# Substitutions in a nanobody directed at LYR motif-containing protein 2

The target is LYR motif-containing protein 2 from Kickxellaceae, possibly a single domain of it.

Target sequence: MHCTLRLATIAATKPPPLSFQQFIQRGKVIAMYRKYMRLTKRIPDKNDKREMRQWIRGDFDRYRSETDAQKIEVLLAQATRQYKEMESGMFSML

Starting nanobody, numbered sequentially along the chain: QVQLVESGGGLVQAGDSLRLSCAASGRTFSLYSMGWFRQALGKEREFVAVIRWIGGSTYYTDSVKGRFTISRDNAKNTVYLQMNSLKPEDTAVYYCARRNGVLAIGLDDPELYDYWGQGTQVTVSS

Modelled complex:
Amino acid sequence: MHCTLRLATIAATKPPPLSFQQFIQRGKVIAMYRKYMRLTKRIPDKNDKREMRQWIRGDFDRYRSETDAQKIEVLLAQATRQYKEMESGMFSML
Amino acid sequence: QVQLVESGGGLVQAGDSLRLSCAASGRTFSLYSMGWFRQALGKEREFVAVIRWIGGSTYYTDSVKGRFTISRDNAKNTVYLQMNSLKPEDTAVYYCARRNGVLAIGLDDPELYDYWGQGTQVTVSS
């Protein structure tokens, strides 16, 4: 009984494996991150480029451990809309 | 590196309007999202409004929607807060701040803003 309870406690502290839906969502988040990073290649100033890449990394890292599928979909929708704003504005700037 | 200087505060009556300005120094102003926060006496600093760098999307705290308008003039490196229908509850020191993030995440979190102005006092008497 005592050893069984300890093993159950240890197992209960492990995060559950990602569902198929969460796995697919993780791939979408990574793809979005890469799209943002590709946009930074259009920035001619080396220091601006480095700062922007740091900003993008920081933003995406804040939600890297997120597992709530609904929250991840909200993030993806926001990131998609803001990507189009960034892309359009960079054409104006360049 | 970056300096933000607010102006336009003052003492007004309820129902009046004020326009705050924030002059920014630093290169590539158009690359930064700019926001306004406010802090009333004895309270924590609260988010008021932000304008996204490229595209110009705006976001407001619920208590100011429809009354306040944030805008920017990239040629003058200036962001504005037009405050209409002012209420005594709007009394606070108003701070301009710069955010370096790309995503609209934590817009109300002051820790995600890296440069701050000195603040300008707005006092609305009843």
């Amino acid at each position: 009984m005592h050893c069984t309870l300890r093993l159950a406690t240890i197992a209960a502290t492990k995060p559950p494996p990602l569902s198929f839906q969460q796995f697919i969502q993780r791939g979408k988040v990574i793809a979005m991150y890469r799209k943002y990073m590709r946009l930074t290649k259009r920035i001619p100033d080396k220091n601006d480029k480095r700062e922007m890449r740091q900003w993008i990394r920081g933003d995406f890292d804040r939600y890297r451990s997120e597992t709530d599928a609904q929250k991840i979909e909200v993030l993806l929708a926001q990131a998609t809309r803001q990507y189009k704003e960034m892309e359009s504005g960079m054409f104006s700037m360049l | 590196q970056v300096q933000l200087v607010e102006s336009g505060g003052g003492l007004v009556q309820a129902g009046d309007s004020l326009r705050l300005s924030c002059a920014a120094s630093g290169r590539t102003f158009s690359l930064y999202s700019m926001g306004w926060f406010r802090q009333a006496l004895g309270k924590e600093r609260e988010f008021v409004a932000v304008i996204r760098w490229i595209g110009g999307s705006t976001y407001y705290t619920d208590s100011v929607k429809g009354r306040f308008t944030i805008s920017r003039d990239n040629a003058k490196n200036t962001v504005y807060l037009q405050m209409n229908s002012l209420k005594p509850e709007d009394t606070a020191v108003y701070y301009c701040a710069r955010r370096n993030g790309v995503l609209a995440i934590g817009l109300d979190d002051p820790e995600l803003y890296d440069y701050w102005g000195q603040g300008t006092q707005v006092t609305v008497s009843s």

All structures and binding effects here are model predictions, and experiments might show otherwise.

Round 1. With the starting design as the baseline, I54V with L112F raises predicted affinity. In CDR2, the smaller Val54 still lies against the target's Glu85 and Met86 but no longer reaches Gly89. In CDR3, Phe112 rests on target Arg62 as leucine did, and an aromatic ring may suit that flat, charged group. The binder's Arg27 and Leu31 also gain contact with target Asn47 and Met52, respectively. Neither substitution can be credited alone, and both carry forward.

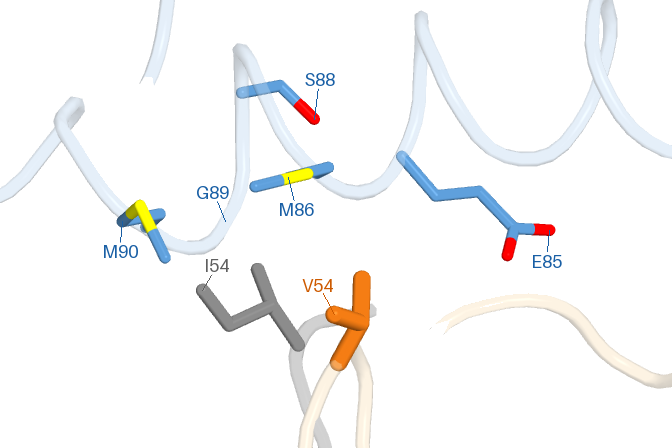
I54V near target Glu85, Met86 and Gly89, with the old side chain gray, the new one orange and target residues blue. Each close-up shows one of several predicted models, with close polar atoms joined by dashes; the text goes by what most predictions agree on, which may be fewer bonds.

Round 2. The CDR3 pair R98E and A104L is expected to weaken the complex greatly. Arg98 forms a salt bridge with target Glu51 and leans on Trp55, while the backbone of Ala104 hydrogen-bonds to target Gln82. The variant has no reliable pose. Reversing the charge probably turns attraction to Glu51 into repulsion, though leucine's bulk may contribute. Both are dropped.

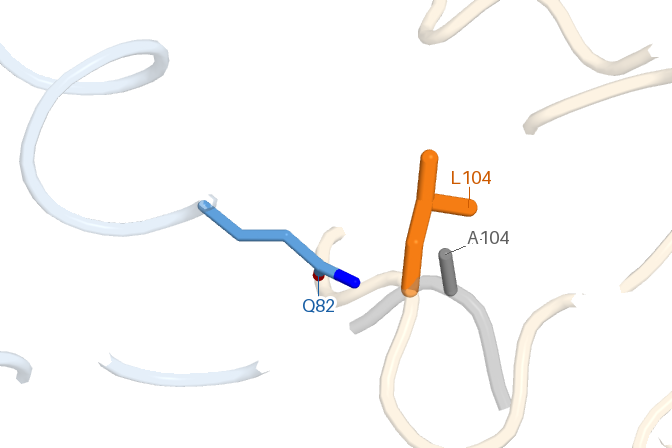
A104L beside target Gln82.

Round 3. In the L31A variant, the modelled interaction is weakened. Leu31 in CDR1 lies against target Asp48 and Met52. The variant cannot be placed with confidence, but a lone methyl group is probably too short to cover that surface. Leucine stays.

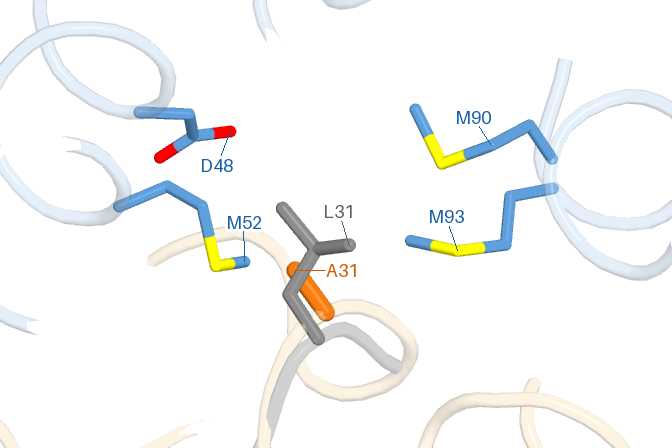
L31A with target Asp48, Met52, Met90 and Met93.

Round 4. With L103I applied, predicted binding is reduced. Leu103 in CDR3 nestles among target Tyr36, Asp59, Phe60 and Ala79, and its backbone hydrogen-bonds to Asp59. No dependable pose emerges for isoleucine, which is equally large and nonpolar but branches closer to the backbone. The site therefore seems to select for shape, and leucine is kept.

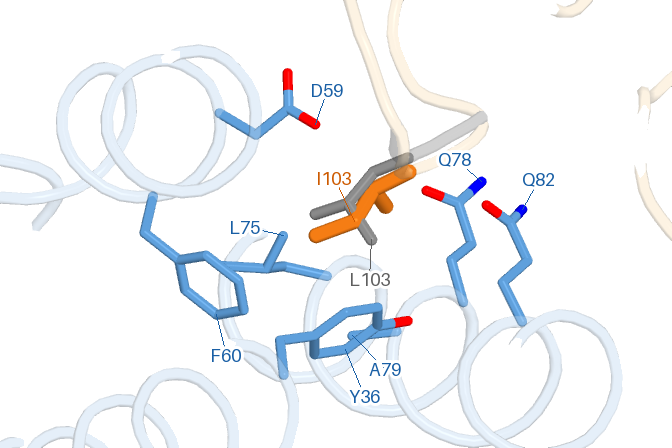
L103I among target Tyr36, Asp59, Phe60 and Ala79.

Round 5. The computed verdict on V102L with I105F is reduced binding. In CDR3, Val102 contacts target Tyr36, Trp55 and Met86 and makes a backbone hydrogen bond to Asp59, while Ile105 meets target Tyr63 and Leu75. Both replacements are larger and could crowd the loop, although the uncertain pose leaves this unconfirmed. Neither is kept.

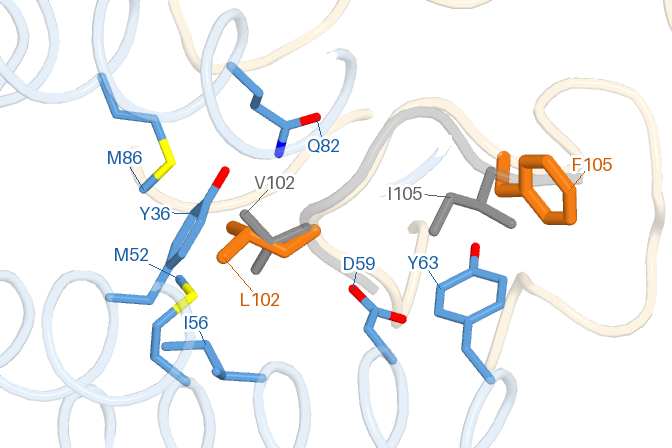
V102L and I105F near target Tyr36, Asp59, Tyr63 and Met86.

Round 6. The variant combining R27K and L103I is predicted to bind far less tightly than the best design so far, and is discarded. Arg27 in CDR1 forms a salt bridge with target Asp45 and touches Asn47. No convincing pose is found, but the loss exceeds that from L103I alone, suggesting that lysine adds a cost. It keeps the charge but lacks arginine's broad hydrogen-bonding head.

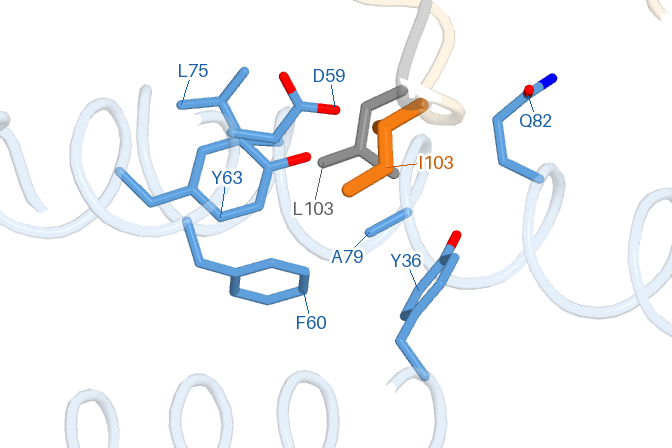
L103I with target Tyr36, Asp59, Phe60 and Tyr63.

Round 7. Against the best design so far, V54Y with L103Y sharply lowers predicted affinity. Val54 sits on target Glu85 and Met86, and Leu103 occupies the site by target Tyr36 and Phe60. A tyrosine ring could be too bulky at either place, but with two substitutions and no trustworthy pose, the cause stays open. Both are set aside.

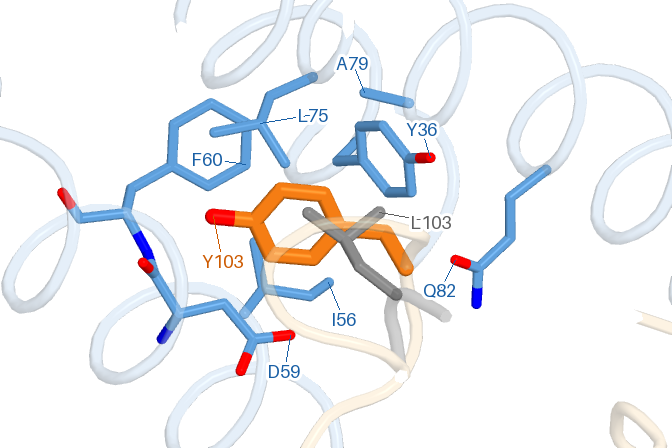
L103Y among target Tyr36, Asp59, Phe60 and Leu75.

Round 8. E111N with F112S, both in CDR3, is expected to leave the strength of the complex about unchanged. Position 111 has no lasting target contact before or after. Ser112 gives up the contact with target Arg62, and the binder's Leu31 loses target Met52. The ring at 112 thus appears dispensable, unless removing the neighboring negative charge compensates. The pair is not adopted.

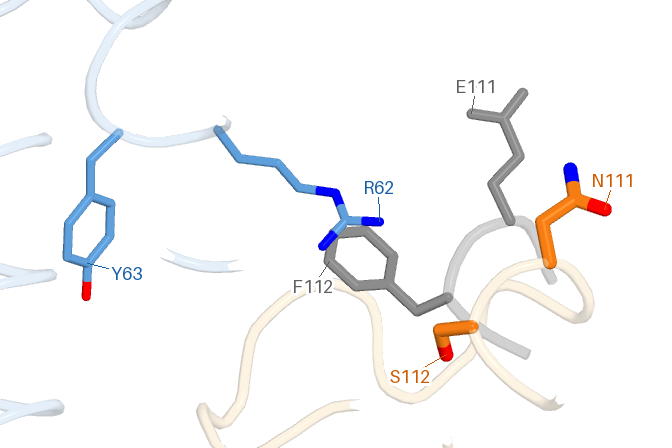
F112S and E111N near target Arg62 and Tyr63.

Round 9. In the variant carrying R52H and L103V, the predicted interaction is weakened. Arg52 in CDR2 hydrogen-bonds to target Gln82 and forms a salt bridge with Glu85. Histidine is shorter and mostly neutral, and valine would fill less of the space Leu103 occupies. Either could matter, and the pose is too uncertain to say. Neither carries forward.

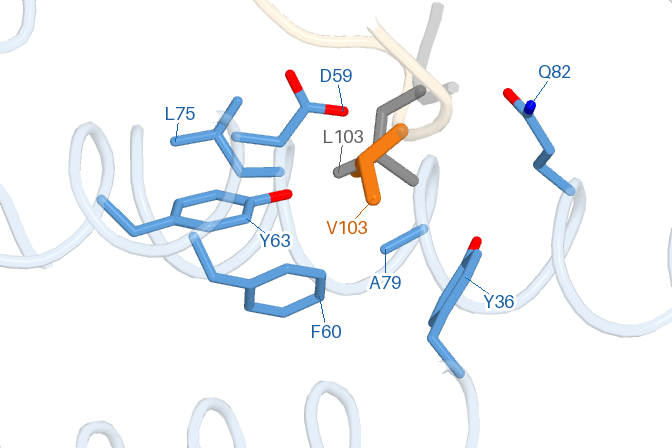
L103V with target Tyr36, Asp59, Phe60 and Ala79.

Round 10. With L103D and F112L applied, modelled binding is greatly reduced, and the pair is dropped. Position 112, beside target Arg62, merely returns to its starting residue. Aspartate at 103 is the likelier cause, since it would bring a negative charge into a largely nonpolar site next to target Asp59. There is no reliable pose to check this against.

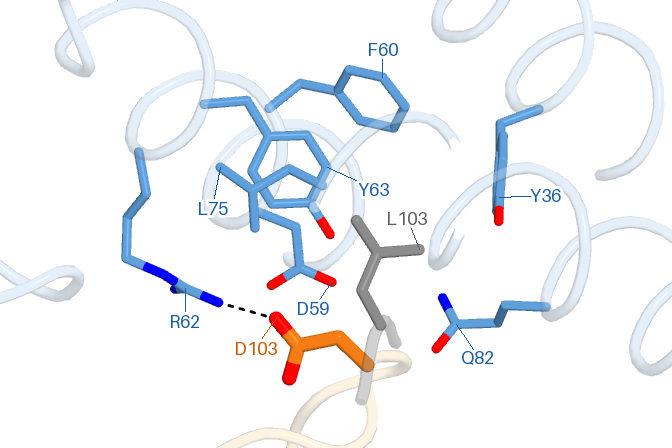
L103D near target Tyr36, Asp59 and Phe60.

Round 11. The predicted verdict on the CDR1 pair R27Y and Y32F is reduced binding. Tyrosine cannot reproduce Arg27's salt bridge to target Asp45. Phenylalanine keeps the ring that Tyr32 lays on target Trp55, losing only the hydroxyl. The lost charge seems the more probable explanation, but the variant's placement is unresolved. Both original residues stay.

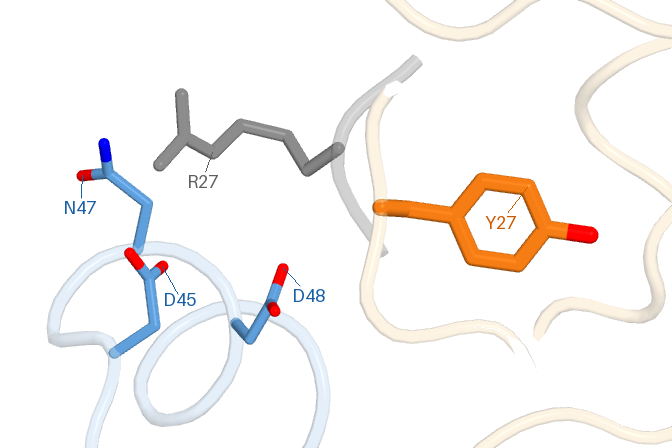
R27Y beside target Asp45, Asn47 and Asp48.

Round 12. The R99Y variant is predicted to bind about as tightly as the best design so far. Arginine and tyrosine at this CDR3 position both only graze target Trp55, which may be why such different chemistry matters little. The binder's Val102 picks up target Met52 without evident benefit, and Arg99 is retained.

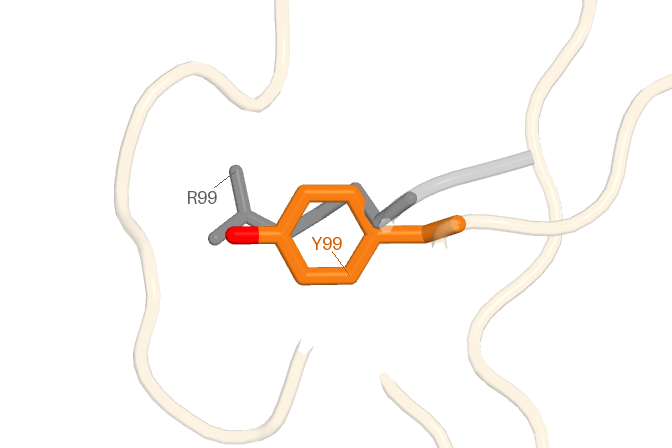
R99Y, with no target residue close enough to draw.

Round 13. Relative to the best design so far, W53F with A104P greatly raises predicted affinity. In CDR2, Phe53 keeps tryptophan's contacts with target Met52, Met86 and Met90, so the smaller ring appears sufficient for this nonpolar patch. Pro104 loses alanine's backbone hydrogen bond to target Gln82 and only brushes Gln78 and Gln82, but it may stiffen CDR3 in a useful shape. Elsewhere, the binder's Leu31 gains target Phe91, Val54 gains target Gln82, and Ile105 gains target Asp59. The two effects cannot be separated, and both substitutions carry forward.

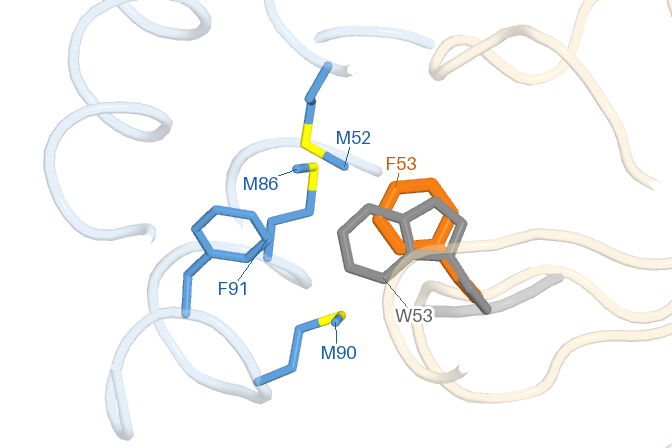
W53F among target Met52, Met86, Met90 and Phe91.

Round 14. N100D with L103F is expected to weaken the complex severely. Asn100 in CDR3 rests on target Trp55, and aspartate would add negative charge near an already acidic helix. Phenylalanine may be too wide for the Leu103 site by target Tyr36 and Phe60. Both explanations are tentative without a credible pose, and neither substitution is kept.

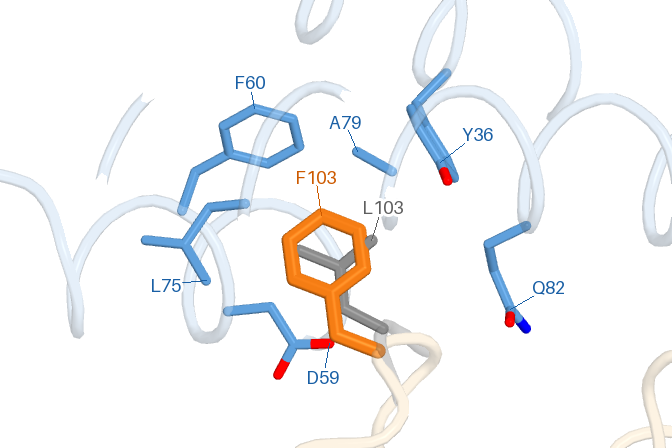
L103F with target Tyr36, Asp59, Phe60 and Ala79.

Round 15. In the variant with V54Y and F112H, the modelled interaction is much weaker. His112 still meets target Arg62, but Tyr54 trades valine's contacts with target Gln82, Glu85 and Met86 for one with Gly89. The binder's Arg27 loses its salt bridge to target Asp45, and Leu31 loses target Met52 and Phe91. New contacts, including a hydrogen bond from binder Tyr32 to target Asp48, do not compensate. The large ring at 54 may be shifting the whole binder, though it is not tested alone. Both are dropped.

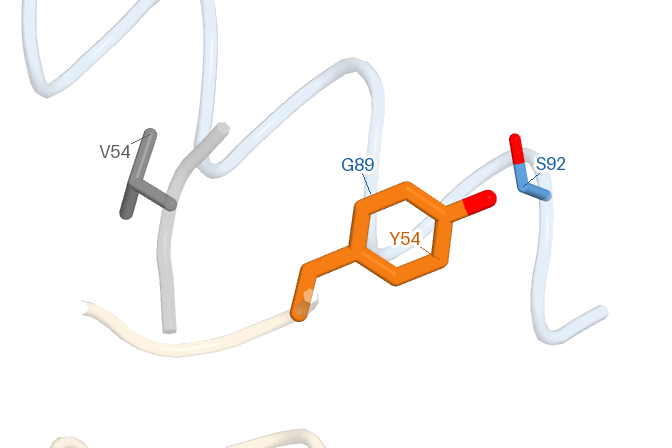
V54Y near target Gly89 and Ser92, with the old binder laid onto the new pose.

Round 16. With P110K applied, predicted binding is enhanced. Neither proline nor lysine at this CDR3 position makes a steady target contact, so contacts do not explain the gain. Added positive charge near an acidic surface, or a freer loop, might contribute. Lys110 carries forward.

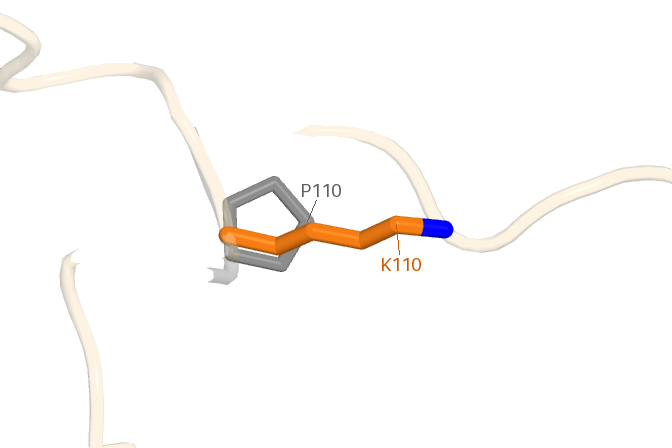
P110K, with no target residue near enough to be shown.

Round 17. The computed verdict on Y32A with D108N is reduced binding. Ala32 still touches target Trp55, but presumably covers less of it than a ring does. Position 108 in CDR3 has no steady target contact either way. The binder's Thr28 exchanges its hydrogen bond to target Asp48 for simple contact, while Arg52 gains a salt bridge to target Glu85. The pair is not retained.

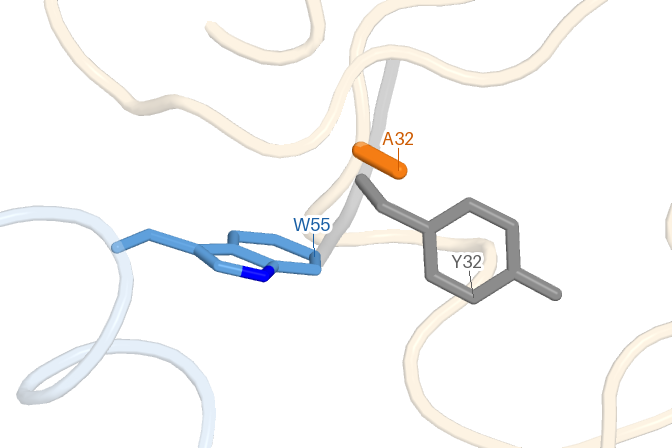
Y32A beside target Trp55.

Round 18. The G55Y variant is predicted to bind far less tightly than the best design so far. Gly55 in CDR2 has no lasting target contact. Tyrosine reaches target Glu85, and the binder's Ser30 gains target Met93, but Phe53 loses target Met52 and Met90. The new contacts seem to come at the cost of more valuable ones, perhaps because the loop needs glycine's small size or flexibility. Glycine stays.

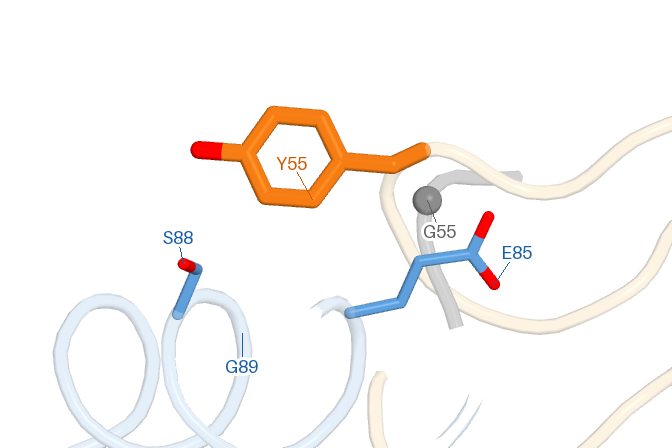
G55Y near target Glu85, Ser88 and Gly89.

Round 19. With the best design so far as the baseline, R27Q with D108S greatly lowers predicted affinity. Arg27 here forms salt bridges with target Asp45, Asp48 and Glu51 and touches Asn47, whereas neutral Gln27 holds none of them. Position 108 remains without steady contact, and the binder's Ile105 loses target Asp59. The missing salt bridges are the likeliest cause, although an indirect effect of Ser108 is possible. Both are discarded.

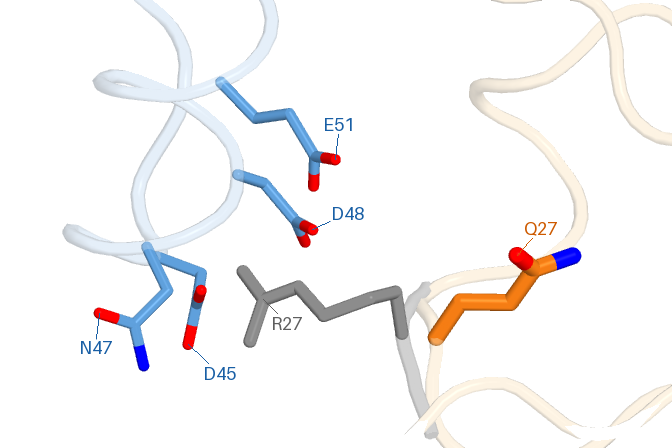
R27Q with target Asp45, Asn47, Asp48 and Glu51.

The best design overall comes from round 16 and carries W53F, I54V, A104P, P110K and L112F. Its interface is modelled with confidence, and its predicted binding is far stronger than that of the start.

Final sequence: QVQLVESGGGLVQAGDSLRLSCAASGRTFSLYSMGWFRQALGKEREFVAVIRFVGGSTYYTDSVKGRFTISRDNAKNTVYLQMNSLKPEDTAVYYCARRNGVLPIGLDDKEFYDYWGQGTQVTVSS

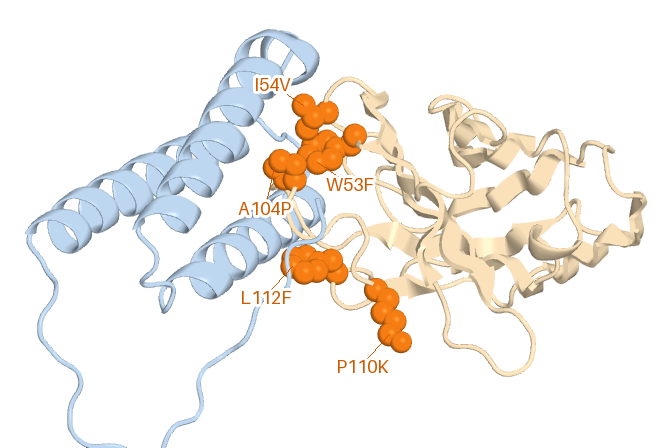
The final complex, with the target pale blue, the binder pale orange and side chains that differ from the start as orange spheres.

For this target, the predictions favor positive charge facing the acidic cluster of Asp45, Asp48 and Glu51, supplied by the binder's Arg27 and Arg98. They also favor well-fitted nonpolar side chains. The binder's Leu103 sits by target Tyr36 and Phe60, with Val102 alongside, and both make backbone hydrogen bonds to target Asp59. Every variant replacing Leu103 fares worse, though only isoleucine is tested alone. The target's methionines suit the binder's Leu31, Phe53 and compact Val54, while target Trp55 is covered in part by binder Tyr32 and Asn100. Binder Thr28 and Arg52 add hydrogen bonds to target Asp48 and Gln82, respectively.

The predictions also favor keeping the binder's Pro104, which arrived together with Phe53, and Lys110, although neither makes firm contact. Binder positions 99, 111 and 112 appear more tolerant. They argue against giving up the arginines at 27 and 98, shortening Leu31, reshaping or enlarging the side chains at 102, 103 and 105, placing tyrosine at 54 or 55, and bringing negative charge close to the target's acidic residues.